# Shaping a minibinder to the surface of SinR

How does a small protein grip a surface that is oily in some places and polar in others? This site on SinR, a transcriptional regulator from Bacillota, combines hydrophobic helices, aromatic side chains, an exposed strand edge and loops carrying both charges. A binder must cover the nonpolar patches while finding partners for the polar groups it takes out of water.

The target sequence: MIGEKIKSARIEKGVTAKDLAEKAEVTPGYISQIEHNLISPSLSVLMRIAEAIDIPLVSLFSQEEQEQVTVITRDNRTKIQFADINMEYQFVTPYSRSKNSCTKMEMLCFKLGPKSWGSTMIQYHEEAAECTLVLKGILEYHIGDNVYTLNEGDSIYVPQQTYHQLYNPGDEDVEAVAVISPALY

The starting binder, 92 residues long: EDRRLDLHLSEDQMRRLVEALDELSKRYGISEKDLVAAVLFRASQAPDDGTITVDLSKLRRGQLRYLGDVIRIAIHLFFPFFPGSTVRIILN

This is the structural model for those sequences.
């Protein structure tokens, strides 16, 4: 529990609850409530507490996360859209941010509008390979001076450290699925 | 007012947010406070149709070189808190 970690950290640093309250701009009673897990502090209060004790904020949460069987339904996919780009990503694999809980692969679906580039920014994966399968429409991979055209059912393997851009030359949306391994995001 | 920093999250959500801020700060050299101010400020506004708009145009140009950098910021800061939502990114 975070309250116990806060109390332990301030005691290790020789900071009294009164001193912590003053530096964090809260009351000593509020610190007591936090340390006893009676209330959950806001992000701003936590940042002030960590600064006042002189510890990294993340140290209050350093515990490992284990991978579990996870179902992501079609209606519960997280999506990314862009205001300036006719592209949508939908993520179908779970995400973990713990340094010891590394997702071994990522899979996403994307839709790119007709006559559109997938991004004005170039794509590049330092330590991950990408495999893309076209489900509907036509997709071009632009890699250096080469253009690889993928029709429905075609796939491309792009090794790590390869600059690439995507273009839809067709008149309808292209829909595709991509796997990135190891997980990049 | 500091609307981004007044978010009340579960302990698990707070852990995930704090871990994301640490990872992104280390990876891109952007302070945790700047990440919160630049990115999460727009996310605290009432979503329209479940879409969370994130304005990344204020971040320094050299800090976001590849599309993957933009996607990583969006995934790390929003996916764990808003499952099933749409994150709409403004780059310019």
């Amino acid at each position: 529990m975070i309250g116990e970690k806060i109390k332990s950290a301030r005691i290790e640093k020789g900071v009294t609850a009164k001193d912590l309250a003053e530096k964090a701009e809260v009351t000593p009673g509020y610190i007591s409530q936090i340390e006893h897990n009676l209330i959950s502090p806001s992000l701003s209060v936590l940042m002030r507490i960590a600064e006042a004790i002189d510890i990294p904020l993340v140290s209050l949460f350093s515990q490992e996360e284990q991978e579990q069987v996870t179902v992501i339904t079609r209606d519960n996919r997280t999506k990314i859209q862009f205001a300036d780009i006719n592209m949508e990503y939908q993520f179908v694999t779970p995400y973990s941010r713990s340094k010891n809980s590394c997702t071994k692969m990522e899979m996403l679906c994307f839709k790119l509008g007709p006559k559109s580039w997938g991004s004005t920014m170039i794509q590049y994966h330092e330590e991950a390979a990408e495999c893309t399968l076209v489900l509907k429409g036509i997709l071009e991979y632009h890699i250096g001076d080469n253009v690889y055209t993928l029709n429905e059912g075609d796939s491309i393997y792009v090794p790590q450290q390869t600059y690439h851009q995507l273009y839809n030359p067709g008149d309808e949306d292209v829909e595709a699925v991509a796997v990135i391994s190891p997980a990049l995001y | 007012e500091d609307r981004r920093l007044d978010l009340h999250l579960s302990e698990d959500q707070m852990r995930r947010l704090v871990e994301a801020l640490d990872e992104l700060s280390k990876r891109y050299g952007i302070s945790e406070k700047d990440l919160v101010a630049a990115v999460l400020f727009r996310a605290s506004q009432a979503p329209d149709d479940g879409t969370i708009t994130v304005d990344l145009s204020k971040l320094r140009r050299g800090q976001l070189r590849y599309l993957g950098d933009v996607i990583r910021i969006a995934i790390h800061l929003f996916f764990p808190f808003f499952p099933g939502s749409t994150v709409r990114i403004i780059l310019n």

All structures and outcomes here are computed, not measured. Each variant is compared with the working design, the best so far. Residues belong to the binder unless marked as the target's.

## 1. R16->Q/A74->W

This variant is expected to be a weaker binder. R16 makes a backbone hydrogen bond with target R97, whereas Q16 only grazes target Y95. W74, for all its bulk, hardly reaches target I80, and L67 loses its backbone bond to target I122. Either mutation could be responsible.

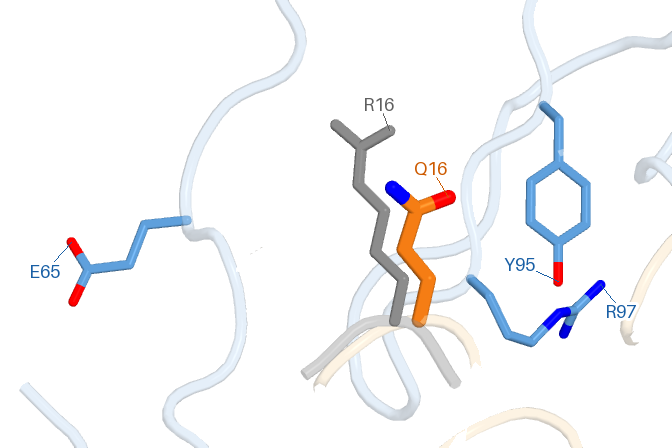
R16->Q near target E65, Y95 and R97, with the old side chain gray, the new one orange and target residues blue. Each close-up shows one of several predicted models, with close polar atoms joined by dashes; the description keeps to bonds found in a majority of the models.

## 2. R15->V

Predicted binding is essentially unchanged, so R15 stays. Valine rests against target F61 as arginine does, suggesting that this contact needs only hydrocarbon.

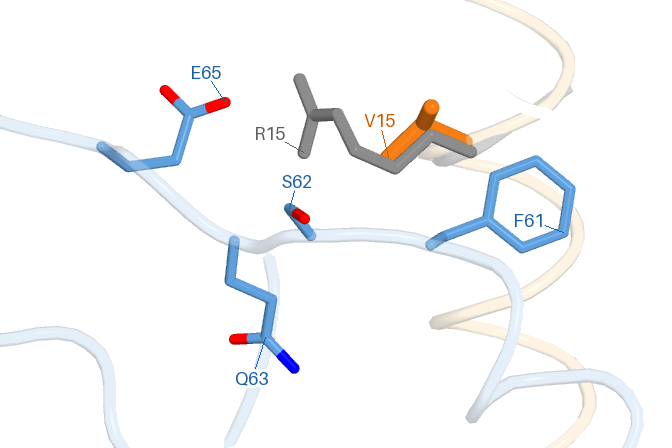
R15->V beside target F61 and E65.

## 3. E32->Y/K33->R

The calculation favors this pair, which enters the working design. On helix 2, E32 merely brushes target M47, while Y32 packs against it, and L5 now does too. An aromatic ring plausibly suits methionine better than a carboxylate does. R33 makes no lasting contact, though its contribution cannot be separated.

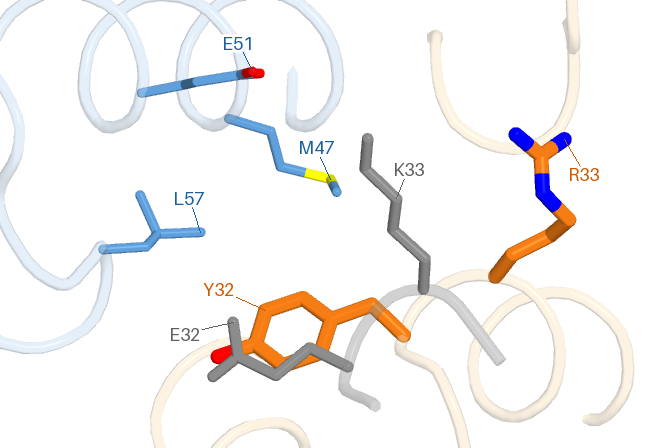
E32->Y/K33->R with target M47, E51 and L57.

## 4. V87->I

The variant is about level by the score and is set aside. Both residues pair their backbone with target K79 and Q81. Isoleucine adds contact with target I80, to no evident benefit.

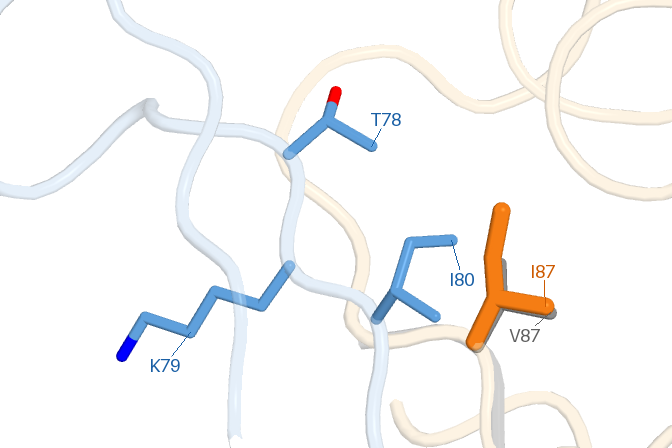
V87->I beside target T78, K79 and I80.

## 5. R72->Q

Predicted binding is reduced. Glutamine keeps the hydrogen bond from helix 3 to the backbone of target L184 and even adds packing with target Y185. These contacts do not explain the loss, although arginine's charge or reach may matter.

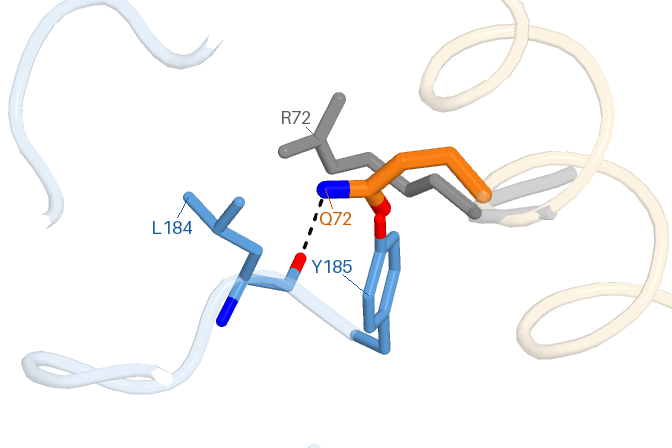
R72->Q with target L184 and Y185.

## 6. I75->V

This variant is superior by the score and becomes the working design. Valine, one carbon smaller, touches the same target rings: F91, Y95 and Y185. Helix 3 may settle more easily against them, but the contacts reveal no difference.

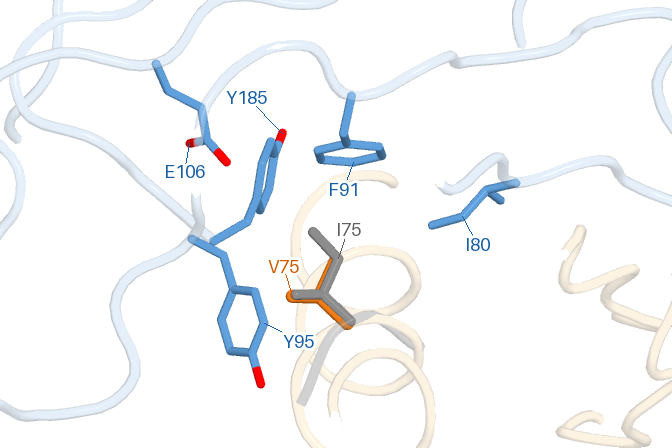
I75->V among target F91, Y95 and Y185.

## 7. V87->I

With V75 in place, this mutation again leaves predicted binding about the same, and V87 stays. The strand pairing persists, while L21 loses contact with target L43.

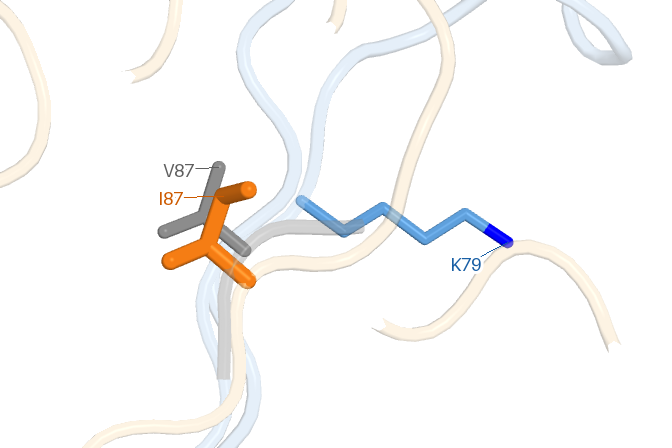
V87->I beside target K79.

## 8. L21->F/R72->P

The calculation strongly disfavors this variant. F21 gives up most of leucine's contact with target L43. P72 lies against target Y185 but loses the hydrogen bond to target L184, and, lacking an amide hydrogen, it may distort helix 3. Both mutations could contribute.

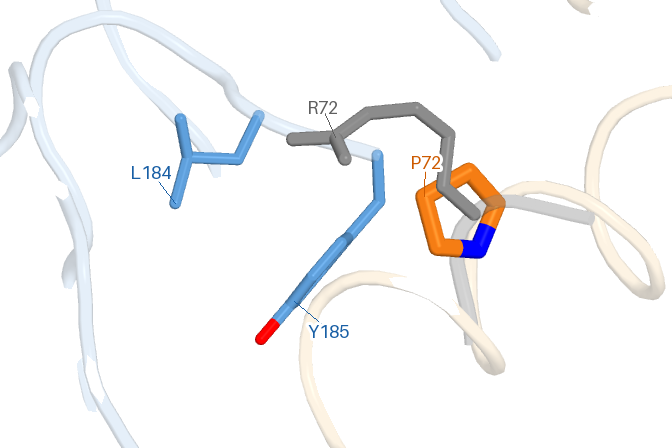
R72->P with target L184 and Y185.

## 9. H76->R/V87->I

The calculation has no real preference, and neither mutation is kept. Position 76 trades contact with target R97 for target Y95 and Y185, plus a hydrogen bond to the backbone of target L184. I87 preserves the strand pairing. Extra contacts alone do not guarantee a gain.

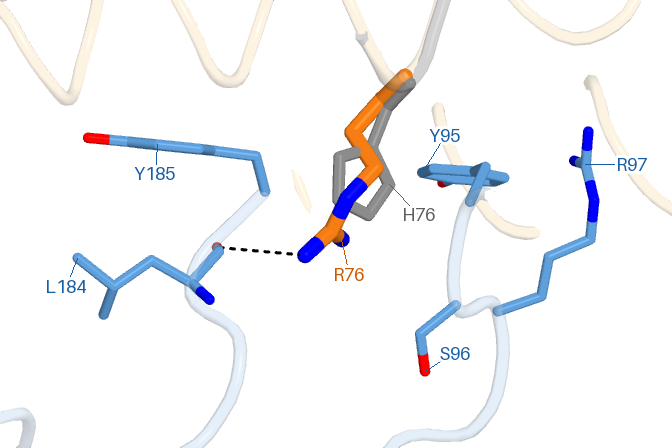
H76->R among target Y95, R97, L184 and Y185.

## 10. V18->A/L67->E/H76->R

Predicted binding is improved, and all three mutations carry forward. A18 still meets target L57, V58 and F61. E67 retains leucine's packing and its backbone bond to target I122, while adding hydrogen bonds to target Y89 and Q123. R76 leaves target R97 to lie against target Y185 and bond to its backbone. The new polar partners may explain the gain, but no mutation is tested alone.

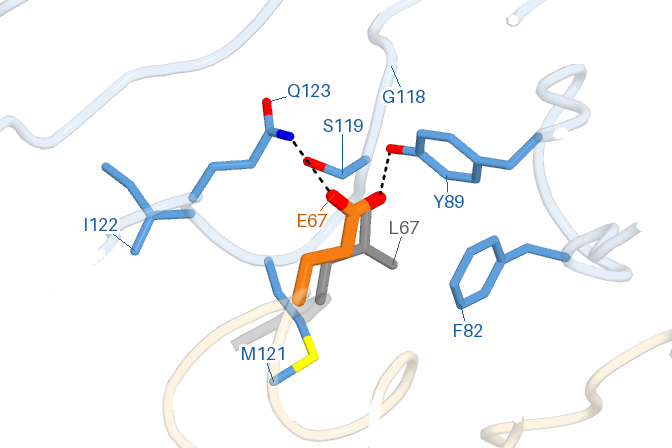
L67->E among target F82, Y89, I122 and Q123.

## 11. A18->D

We expect a weaker binder from this mutation. Aspartate keeps contact with target L57 but loses target V58 and F61, and L5 loses its backbone bonds to target S44. The likely cost is placing a charge against a hydrophobic patch.

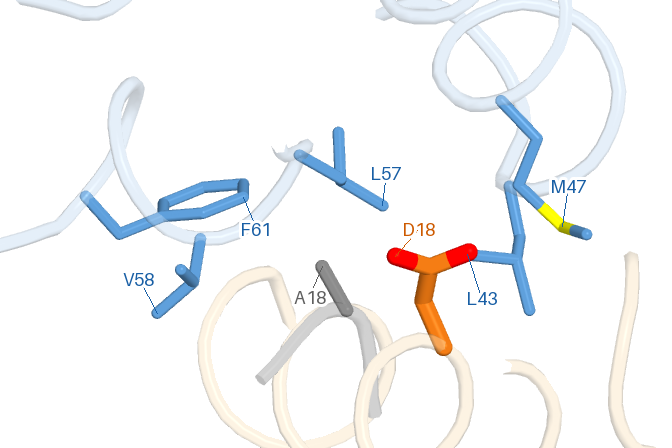
A18->D near target L57, V58 and F61.

## 12. E11->K/V87->S

This variant is far inferior by the score. It cannot be placed reliably on the target, so its contacts are unknown. Beforehand, E11 only skims target M1, I2 and F61, while V87 pairs with the target strand. Serine may destabilize that pairing, though the charge reversal could also matter.

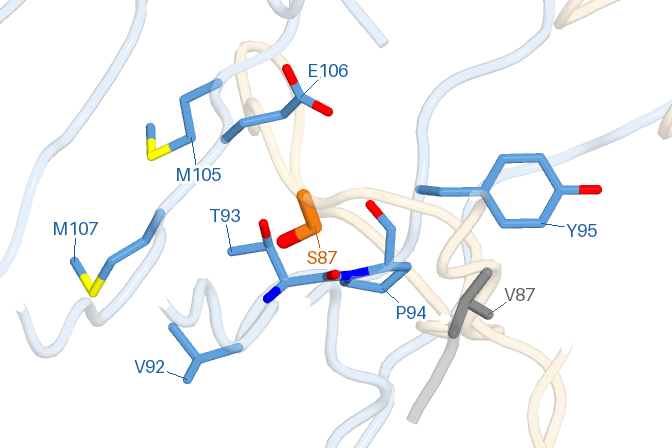
V87->S, laid onto the earlier design's pose, with target V92, P94, Y95 and E106.

## 13. M14->V/I71->V

Predicted binding is greatly reduced, again with no trustworthy arrangement of the complex. In the working design, M14 reaches target L43, L46 and F61, and I71 meets target Y89 and Y185. Shortening both probably weakens two separate hydrophobic anchors at once.

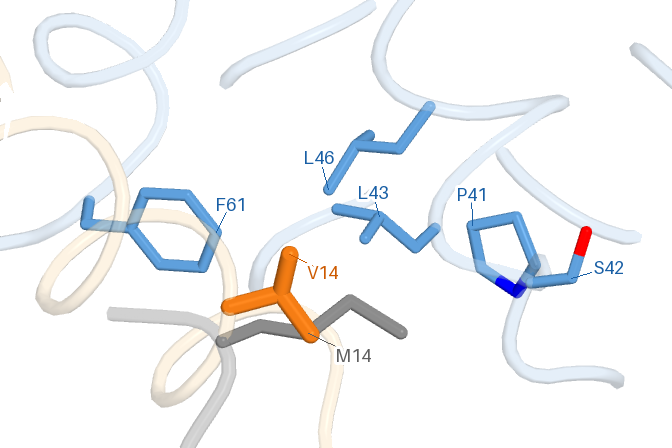
M14->V, laid onto the earlier design's pose, with target L43, L46 and F61.

## 14. V87->I

This time the calculation disfavors the mutation. The strand bonds survive, but E67 loses target Y89 and V70 loses target M121. Whether those shifts cause the drop is unclear, but the substitution's effect evidently depends on the surrounding sequence.

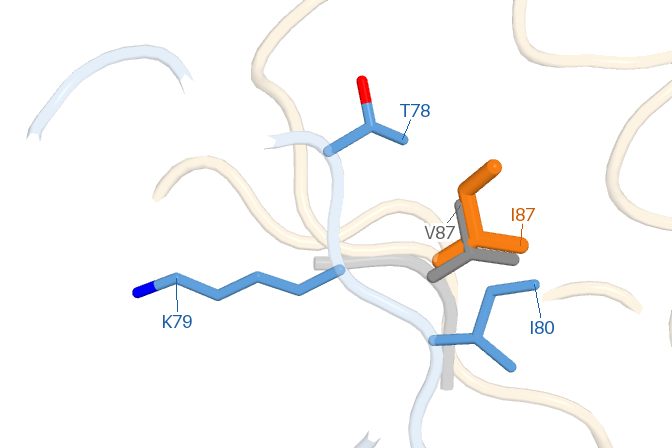
V87->I with target T78, K79 and I80.

## 15. S85->W/L91->R

This variant is expected to be a stronger binder and becomes the working design. W85 simply keeps the backbone bond to target K79. R91 retains leucine's contact with target F82, adding a salt bridge to target D84 and a hydrogen bond to target T120. Arginine's hydrocarbon stem and charged tip seem suited to this mixed surface, although tryptophan may also contribute. Meanwhile, E67 exchanges its bond to target Y89 for one to the backbone of target M121.

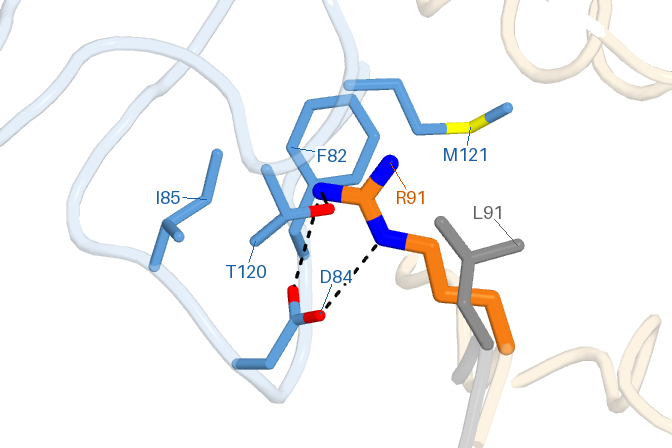
L91->R with target F82, D84 and T120.

## 16. M14->L/F79->R

The pair is inferior by the score. L14 keeps methionine's partners. R79 loses phenylalanine's contact with target I80, instead reaching target Y95 and the backbone of target T93. A charge in this largely nonpolar spot is the likelier cause, though leucine's different shape may count.

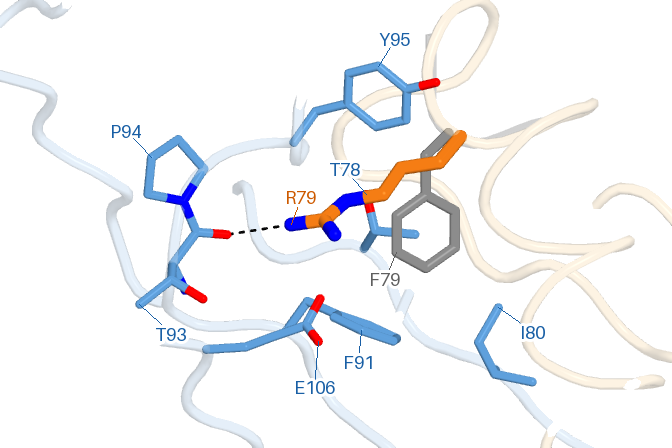
F79->R among target I80, F91, T93 and Y95.

## 17. V75->I/F79->R

Here too, predicted binding is reduced. I75 adds contact with target I80, but reverses an earlier favorable mutation. R79 hydrogen-bonds to target T78 and T93 while losing target I80 and F91. Those bonds may not repay the lost aromatic packing.

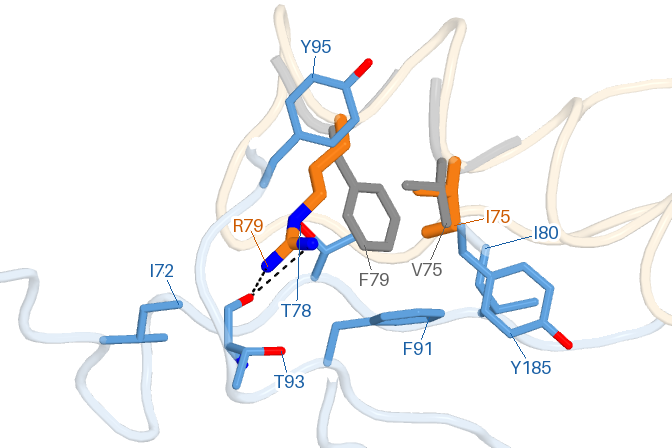
V75->I/F79->R among target T78, I80, F91 and Y95.

## The resulting design

The best design is variant 15, which is far superior to the start by the score. It carries V18->A/E32->Y/K33->R/L67->E/I75->V/H76->R/S85->W/L91->R.

Its sequence: EDRRLDLHLSEDQMRRLAEALDELSKRYGISYRDLVAAVLFRASQAPDDGTITVDLSKLRRGQLRYEGDVIRIAVRLFFPFFPGWTVRIIRN

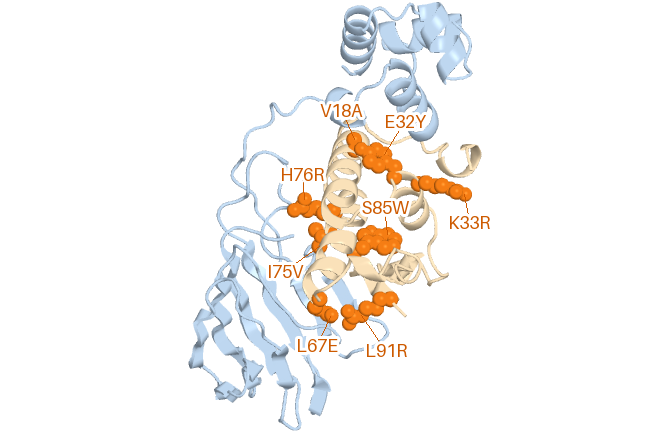
The final complex, with the target pale blue, the binder pale orange and side chains that differ from the start as orange spheres.

So what does SinR want? Against its helices, the predictions favor nonpolar surfaces: a long side chain at binder position 14, a small one at 18, and a ring at 32 beside target M47. Against its aromatic patch, they favor hydrophobic I71, V75 and F79, with valine preferred to isoleucine at 75. Along its strand edge, V87 and I89 supply the backbone pairing.

Around these patches, the favored designs use long polar side chains: E67 by the target's M121 loop, R72 and R76 near target L184 and Y185, and R91 opposite target D84. Of these, only R72 is supported by a single mutation.

The predictions argue against aspartate at 18 and glutamine at 72, and find no advantage in isoleucine at 87. Less certainly, because the mutations come in pairs, they also discourage arginine at 79, proline at 72, serine at 87, and shortening the side chains at 14 and 71 together.